# Substitutions in a minibinder against phosphohistidine phosphatase

Target, phosphohistidine phosphatase: MHRLILMRHAKAERGSPSGRDKDRPLAARGRDDAARVGKALATRGLKPDRALVSGAARTRQTWDIVHDSLGDVEVAIIDDLYEADPDILRARIEAEMDSAGCLILIGHNPGIHQLAVELLMEGAAAPSVLERLSSGFPTGMAAIFSVDAAERYALEGLIRPDDAEAAA

Starting binder: QHLSFEEIFARIFRAFEEEFEDQDGDHGFHDDDHDDFYNDFMRRWNRLFGFYLRFHHRDHHDD

A model of the two together, with the target as the first chain:
């Protein structure tokens, strides 16, 4: 594996018809944001060959829109990624490292934000790089990491819905 | 322009604390789940940041 993309689901509705958090769908703005980020990934040539997606409706719906710009990608819907902590996220990523060249994982905060910062710390990122993730990990944001042969992660970029000019 | 490492760490910690309380917007939380998450987070971050914090003399800010 040479690249990891960590993405938080796009903006979701406050509730769901079932009343369950897991069933909360994307808001209309969240669907537009996901399309912009998907196009930005495609424009930058950031096409994953494998996707891991939380079983929640909002993460599955985010993936459904993002992959429209990326073409067919081998996807696994994994229920224990729902509100997973960094250890669970890391274990699922590590299981793919020998088979995926570029992996995308679509999940939830706080776990996604925590893992992104942990990967930078372990990769000895400069303070200015850590600062880019110090204020939050908003809905629809994607963090792109390069991964070297020693499994050290470095931040290649951040894609936010508001900054995804390819959507224009 | 240039934040100290201590300032960056404080911002990250505050962001994680807020995100734990809000968790993907407006969904509810359980007190027991929050305590377990908080304890795991603090244990993990003390391990990762312990190496860094020795260089920034965090006790100087308390004085």
């Amino acid at each position: 594996m040479h690249r990891l993309i960590l993405m938080r689901h796009a903006k979701a509705e406050r509730g769901s018809p079932s009343g369950r958090d897991k069933d909360r769908p994307l808001a209309a703005r969240g669907r537009d944001d996901a399309a912009r980020v998907g196009k930005a990934l495609a424009t930058r040539g950031l096409k994953p060959d494998r996707a891991l997606v939380s079983g929640a409706a909002r993460t599955r719906q985010t993936w459904d829109i993002v992959h429209d710009s990326l073409g067919d990608v081998e996807v696994a819907i994994i229920d224990d990624l729902y509100e997973a902590d960094p250890d669970i996220l890391r274990a699922r990523i590590e299981a793919e490292m020998d088979s995926a060249g570029c992996l995308i994982l679509i999940g939830h905060n706080p776990g996604i934000h925590q893992l992104a910062v942990e990967l930078l710390m372990e990769g000895a990122a400069a303070p200015s790089v850590l600062e880019r993730l110090s204020s939050g990990f908003p809905t629809g944001m994607a963090a792109i990491f390069s991964v070297d042969a020693a499994e050290r992660y470095a931040l290649e970029g951040l894609i936010r819905p508001d900054d995804a000019e390819a959507a224009a | 322009q240039h934040l100290s490492f201590e300032e960056i760490f404080a911002r990250i910690f505050r962001a994680f604390e807020e995100e734990f309380e809000d968790q993907d917007g407006d969904h509810g939380f359980h007190d027991d789940d929050h305590d377990d998450f908080y304890n795991d987070f603090m244990r993990r971050w003390n391990r990762l940041f312990g190496f860094y914090l020795r260089f920034h003399h965090r006790d100087h800010h308390d004085d």

All structures and effects on binding were computed rather than measured.

## L3F, E19K, F37L

The L3F/E19K/F37L mutant ranked lower than the starting binder, which remained the working design. Binder Leu3 had rested against target Glu131, Phe37 had met target Pro110, and Glu19 had hydrogen-bonded to target His113. The charge reversal may have disrupted that bond, but no reliable complex was obtained.

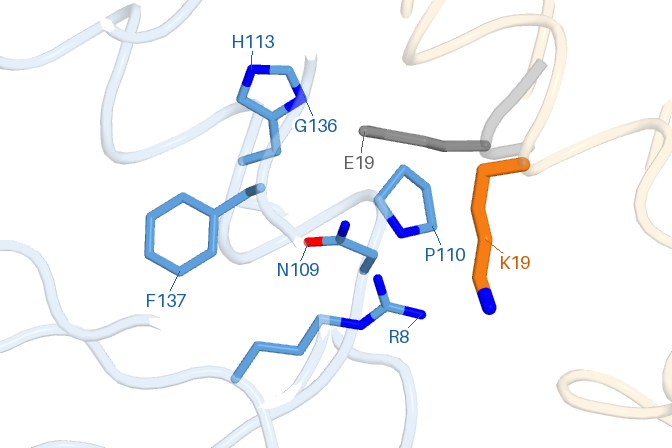
E19K near target Pro110 and His113, with the old side chain gray, the new one orange and target residues blue. Here and below, any dashes link polar atoms that lie close in one sampled model; the text counts only contacts that most of the models share.

## F16L, H27M, R44N, F55W

Computed binding rose sharply with F16L, H27M, R44N and F55W, and this mutant became the working design. In the binder's third helix, Phe55 had lacked a stable contact. The larger Trp55 lay against target Met121, Ala124, Pro127 and Leu130 and hydrogen-bonded to the backbone of target Ala125.

The binder shifted, and the other substitutions gave up contacts: Leu16 lost target Val117, Met27 lost the hydrogen bond to target Glu83, and Asn44 lost salt bridges to target Asp87 and Glu118. An indole covering a hydrophobic patch plausibly explained the gain, although no mutant isolated it.

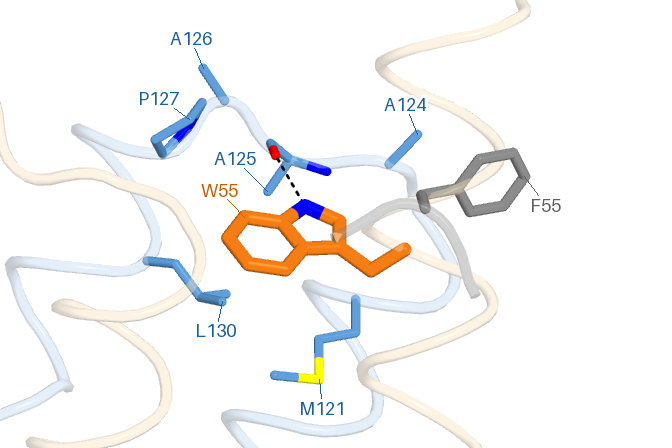
F55W beside target Met121, Ala125, Pro127 and Leu130, with the old binder overlaid on the new pose.

## F5L, I12T, L16M, G25Q

The combination of F5L, I12T, L16M and G25Q was predicted to bind much worse than the working design. In the first helix, Ile12 had touched target Val117, Leu130 and Ser134. The smaller, polar Thr12 kept only Ser134, adding a backbone hydrogen bond, and probably covered this nonpolar surface poorly. Leu5 retained target Pro127, Met16 reached target Val117, and Gln25 stayed peripheral. The pose moved, breaking binder Asp24's bonds to target Arg8 and His9.

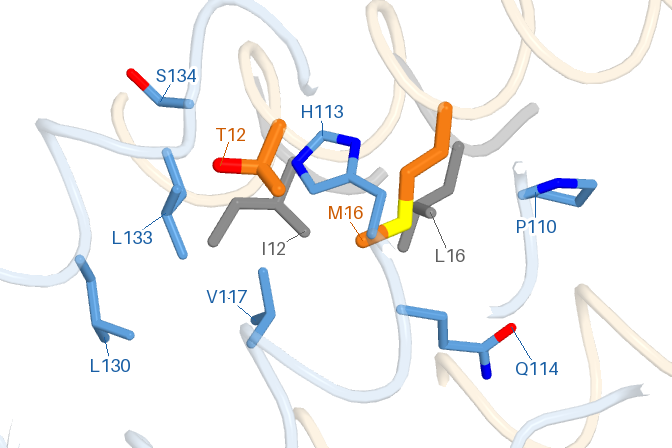
I12T and L16M near target His113, Val117, Leu130 and Ser134.

## D26A, R47K, F51Y, W55L

With D26A, R47K, F51Y and W55L, computed binding fell steeply. Leu55 retained only target Ala124 from the tryptophan's broad footprint, Tyr51 merely grazed target Met121 and Glu122, and Lys47 lost the salt bridge to target Glu118. Ala26 removed a charge near target Asp21 and Glu83, but the weakened third-helix contacts and altered pose apparently outweighed any relief.

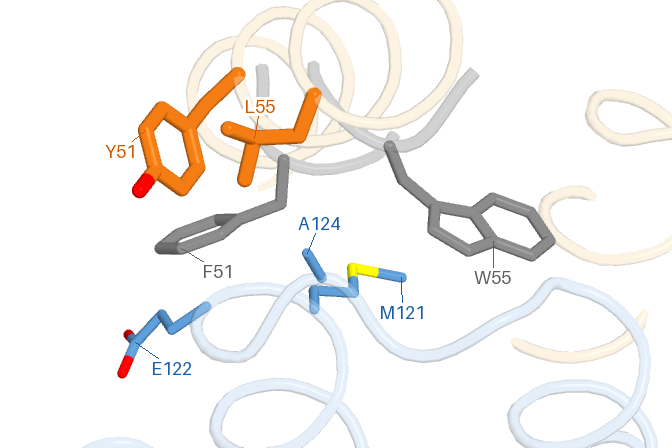
W55L and F51Y beside target Met121, Glu122 and Ala124, with the old binder overlaid on the new pose.

## A15K, D32A, D59Q

The A15K/D32A/D59Q mutant ranked higher and was carried forward as the working design. Ala15 had touched only target Ser135, whereas the longer Lys15 also reached target His113 and Gly136. Gln59, whose amide can donate hydrogen bonds as aspartate cannot, bonded to the backbone of target Ala125. Position 32 made no lasting contact in either form. Either new interaction could have contributed.

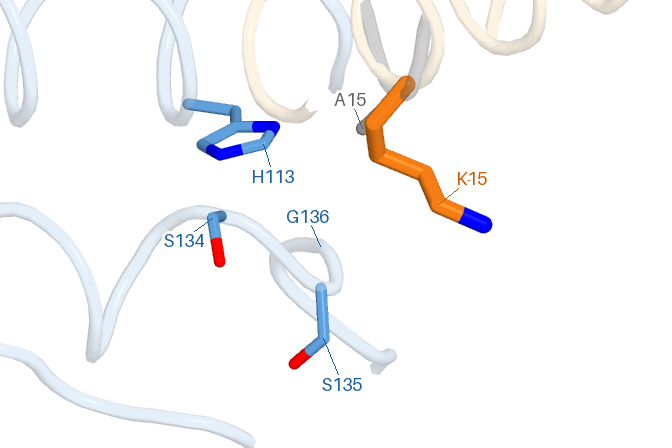
A15K beside target His113, Ser135 and Gly136.

## D35A, Y52F, H60E

D35A, Y52F and H60E together lowered computed binding relative to the updated working design. Phe52 met target Met121 as tyrosine had, and positions 35 and 60 made no stable contact before or after. The contacts offered no clear explanation.

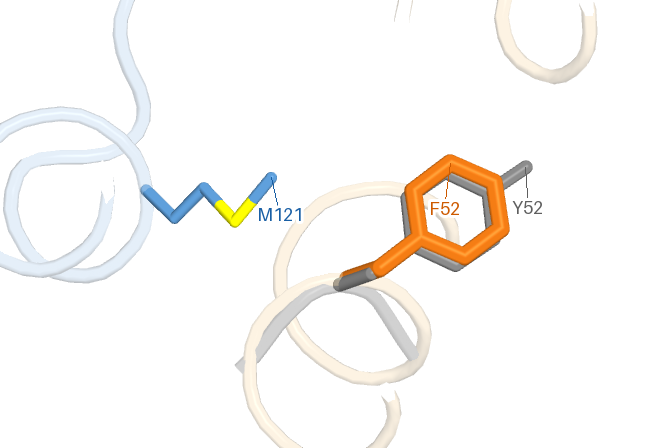
Y52F beside target Met121.

## E19D, R43F, F51M, R58T

A mutant carrying E19D, R43F, F51M and R58T ranked far lower. The shorter Asp19 bonded to target Asn109 instead of His113, suggesting that reach mattered as well as charge. Phe43 could not replace the salt bridge to target Asp85, Met51 lost target Met121, and Thr58 lost the hydrogen bond to the backbone of target Glu122. Binder Asp24 also disengaged from target Arg8 and His9.

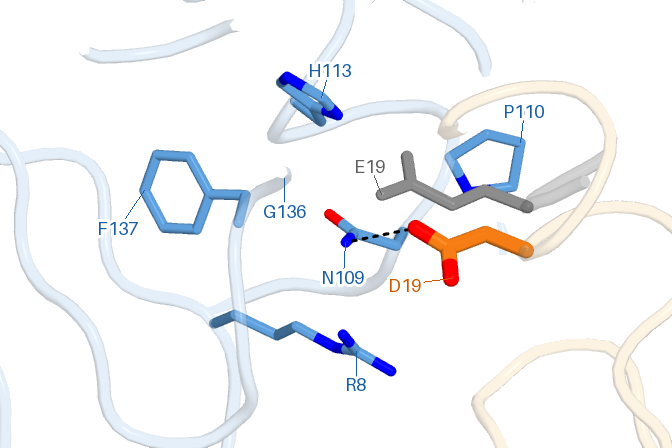
E19D near target Asn109, Pro110 and His113.

## I12V, K15E, N44S, Q59L

Predicted binding was much worse for I12V, K15E, N44S and Q59L, and the binder could not be placed reliably. Valine shortened the side chain facing target Val117 and Leu130, glutamate reversed the charge beside target His113, and leucine lacked the amide for bonding to target Ala125. Any of these might have mattered. Binder Asn44 had only brushed target Gln114.

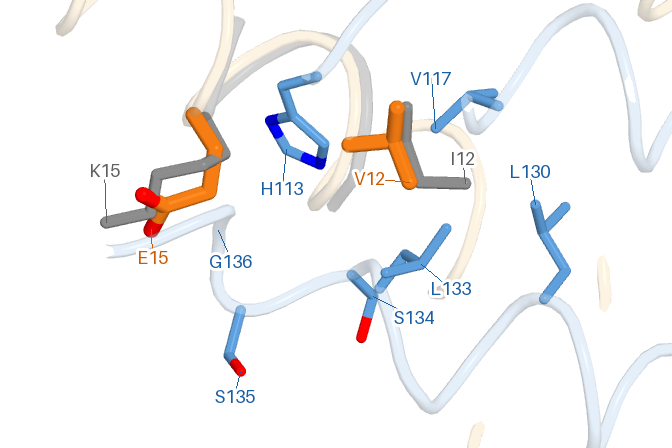
K15E and I12V near target His113, Val117, Leu130 and Ser135.

## E19S, F20L, F51L, Y52F

The E19S/F20L/F51L/Y52F mutant ranked below the working design. Ser19 kept target Pro110 but appeared too short to bond to target His113. Leu51, like methionine before it, lost target Met121, hinting that the phenyl ring fitted this surface better. Leu20 and Phe52 preserved their contacts with target Pro110 and Met121, respectively.

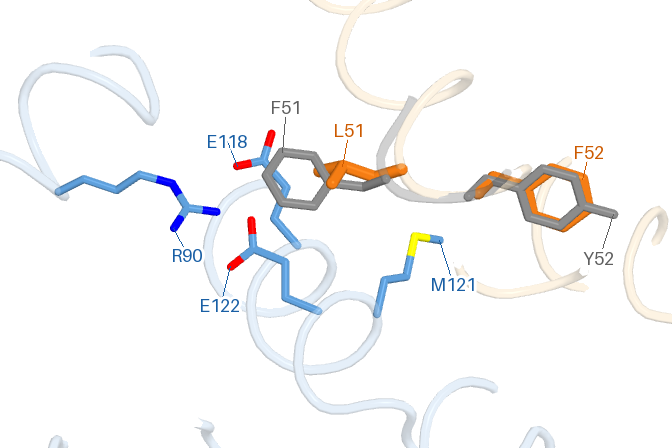
F51L and Y52F near target Glu118, Met121 and Glu122.

## I8V, Q23E, D24F

Computed binding went down with I8V, Q23E and D24F. From a binder loop, Asp24 had formed salt bridges with target Arg8 and Arg58 and hydrogen bonds with target His9, His108 and the Arg24 backbone. This basic pocket suited a carboxylate, and Phe24 made no stable contact. Glu23 also brought negative charge near target Asp21 and Glu83, while Val8 kept the isoleucine's partners.

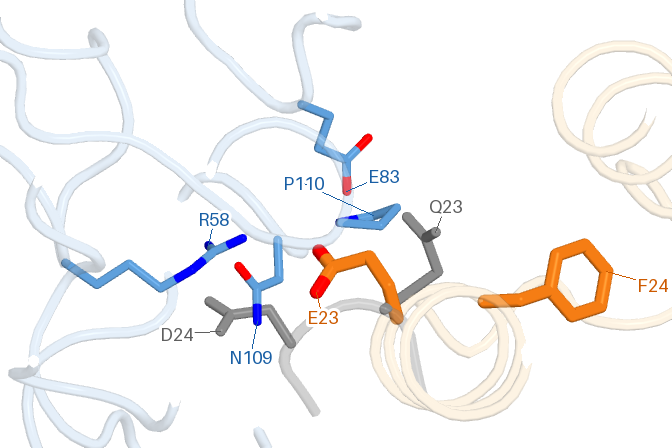
D24F and Q23E near target Arg58, Glu83 and Pro110, with the old binder overlaid on the new pose.

## I8Y, R11Q, K15Q, Y52V

The I8Y/R11Q/K15Q/Y52V mutant ranked much lower and gave no dependable pose. Binder Ile8 had fitted against target Pro127, Leu130 and Glu131, where tyrosine may have been too bulky. The contacts of binder Lys15 with target His113 and of binder Tyr52 with target Met121 were also at stake, whereas binder Arg11 had been marginal.

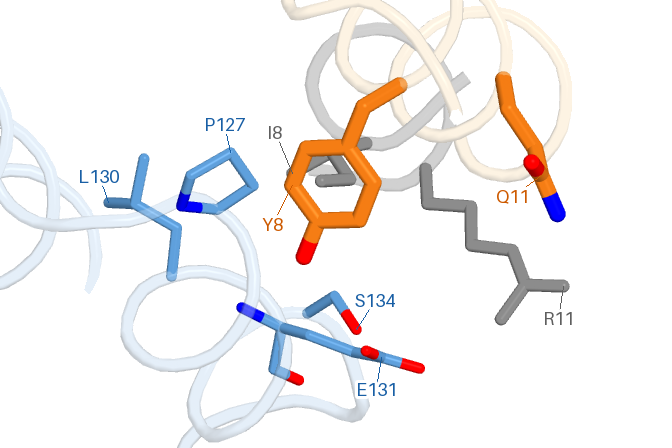
I8Y and R11Q near target Pro127, Leu130, Glu131 and Ser134.

## I8L, Q23E, D26E, F51R

Introducing I8L, Q23E, D26E and F51R caused a large drop in computed binding. Leu8 kept the same partners, Glu23 stayed peripheral, and Glu26 lost contact. Arg51 found no stable partner despite target Glu118 and Glu122 nearby, suggesting that this site favored nonpolar packing over opposite charge. The binder also shifted, and its Asp24 lost target His9.

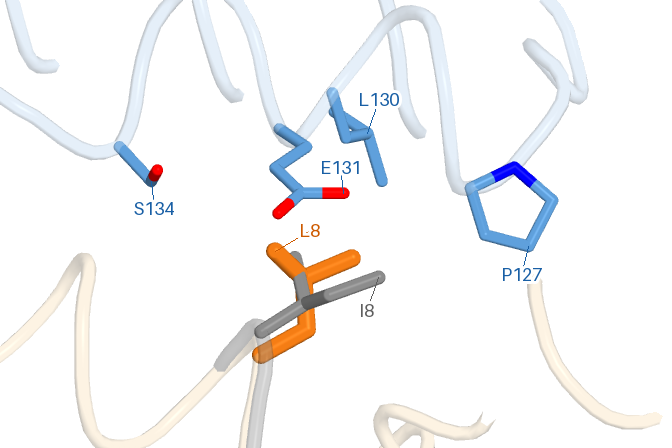
I8L beside target Pro127, Leu130 and Glu131.

## F5Q, I8G, N44S

F5Q, I8G and N44S yielded a mutant predicted to bind far worse, with an uncertain placement. Binder Phe5 and Ile8 had both covered target Pro127. Glutamine and glycine probably stripped away nonpolar packing, and glycine may also have loosened the helix. Ser44 replaced a residue with little target contact.

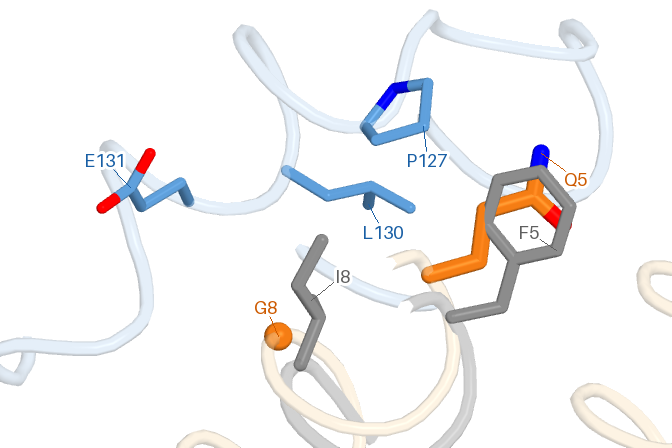
I8G and F5Q near target Pro127, Leu130 and Glu131.

## L16M, F29L, L48F, Y52F

The L16M/F29L/L48F/Y52F mutant ranked far below the working design. Met16 kept target His113 and Gln114, and Phe52 kept target Met121. Leu29 gained target Asp21 and Arg24, while Phe48 pressed more fully against target Gln114, Val117 and Met121. Binder Ile12 lost target Leu130 and binder Glu19 lost target Pro110, but these changes did not readily explain so large a decline.

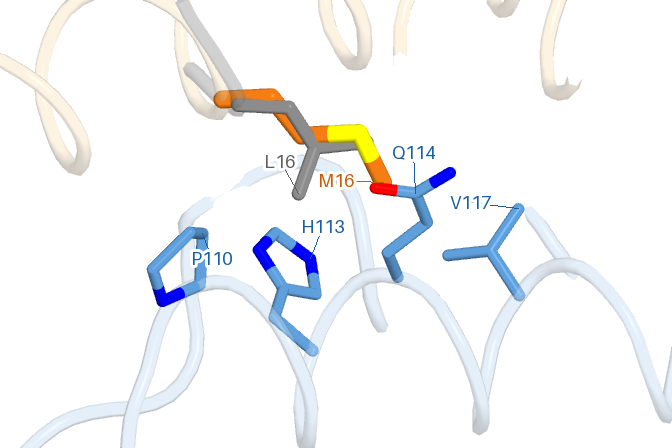
L16M near target His113, Gln114 and Val117.

## E19Q, D24N, D26L

E19Q, D24N and D26L reduced computed binding. Gln19 preserved the hydrogen bond to target His113, and Leu26 removed a like charge near target Asp21 and Glu83. Asn24, although similar in shape to aspartate, lost the entire network around target Arg8 and Arg58, suggesting that the pocket required negative charge.

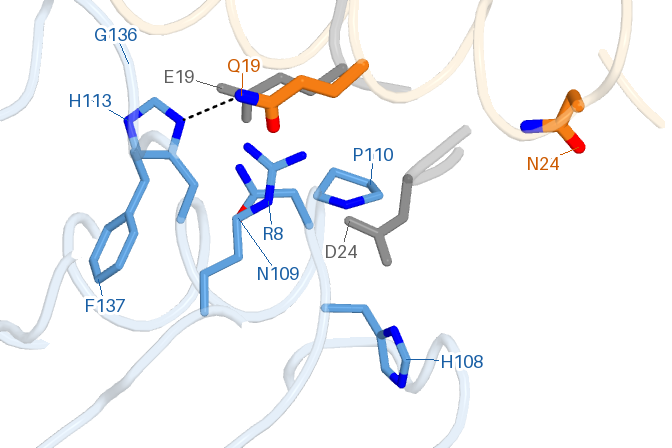
E19Q and D24N near target Arg8, His108 and His113.

## D26H, N44L, R47Y

The D26H/N44L/R47Y mutant was predicted to bind much worse, and its position on the target was unresolved. Tyrosine could not reproduce binder Arg47's salt bridge to target Glu118, a possible cause. The effects of His26, near the target's acidic residues, and Leu44, near target Gln114, could not be separated from it.

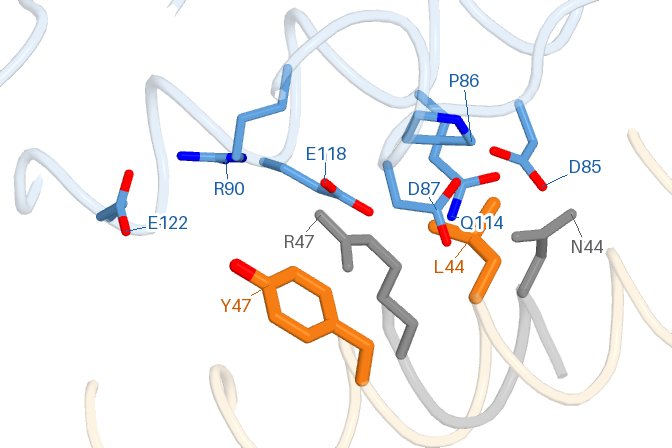
R47Y and N44L near target Arg90, Gln114 and Glu118, with the mutant overlaid on the earlier pose.

## Final design and target preferences

The best design combined F16L, H27M, R44N and F55W with A15K, D32A and D59Q. It ranked far above the starting binder and had a confidently predicted interface.

Final binder: QHLSFEEIFARIFRKLEEEFEDQDGDMGFHDADHDDFYNDFMRNWNRLFGFYLRWHHRQHHDD

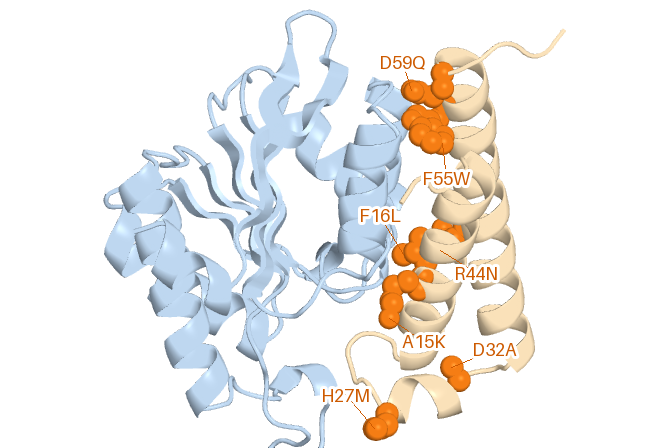
The final complex, with the target pale blue, the binder pale orange and side chains differing from the start shown as orange spheres.

Because substitutions were always combined, individual preferences remained inferences. The predictions favored nonpolar coverage of target Val117, Met121, Pro127 and Leu130, supplied by aliphatic side chains at binder positions 8 and 12 and aromatic ones at 5, 51, 52 and especially Trp55. They also favored a carboxylate at binder position 24 for the target's basic pocket, and long polar side chains at 15 and 19 reaching target His113. Binder Arg43 and Arg47 paired with target Asp85 and Glu118, while binder Arg58 and Gln59 bonded to the target backbone.

The predictions argued against shrinking the hydrophobic anchors, making them polar, neutralizing binder Asp24 or shortening binder Glu19. Added contacts alone did not ensure a higher rank.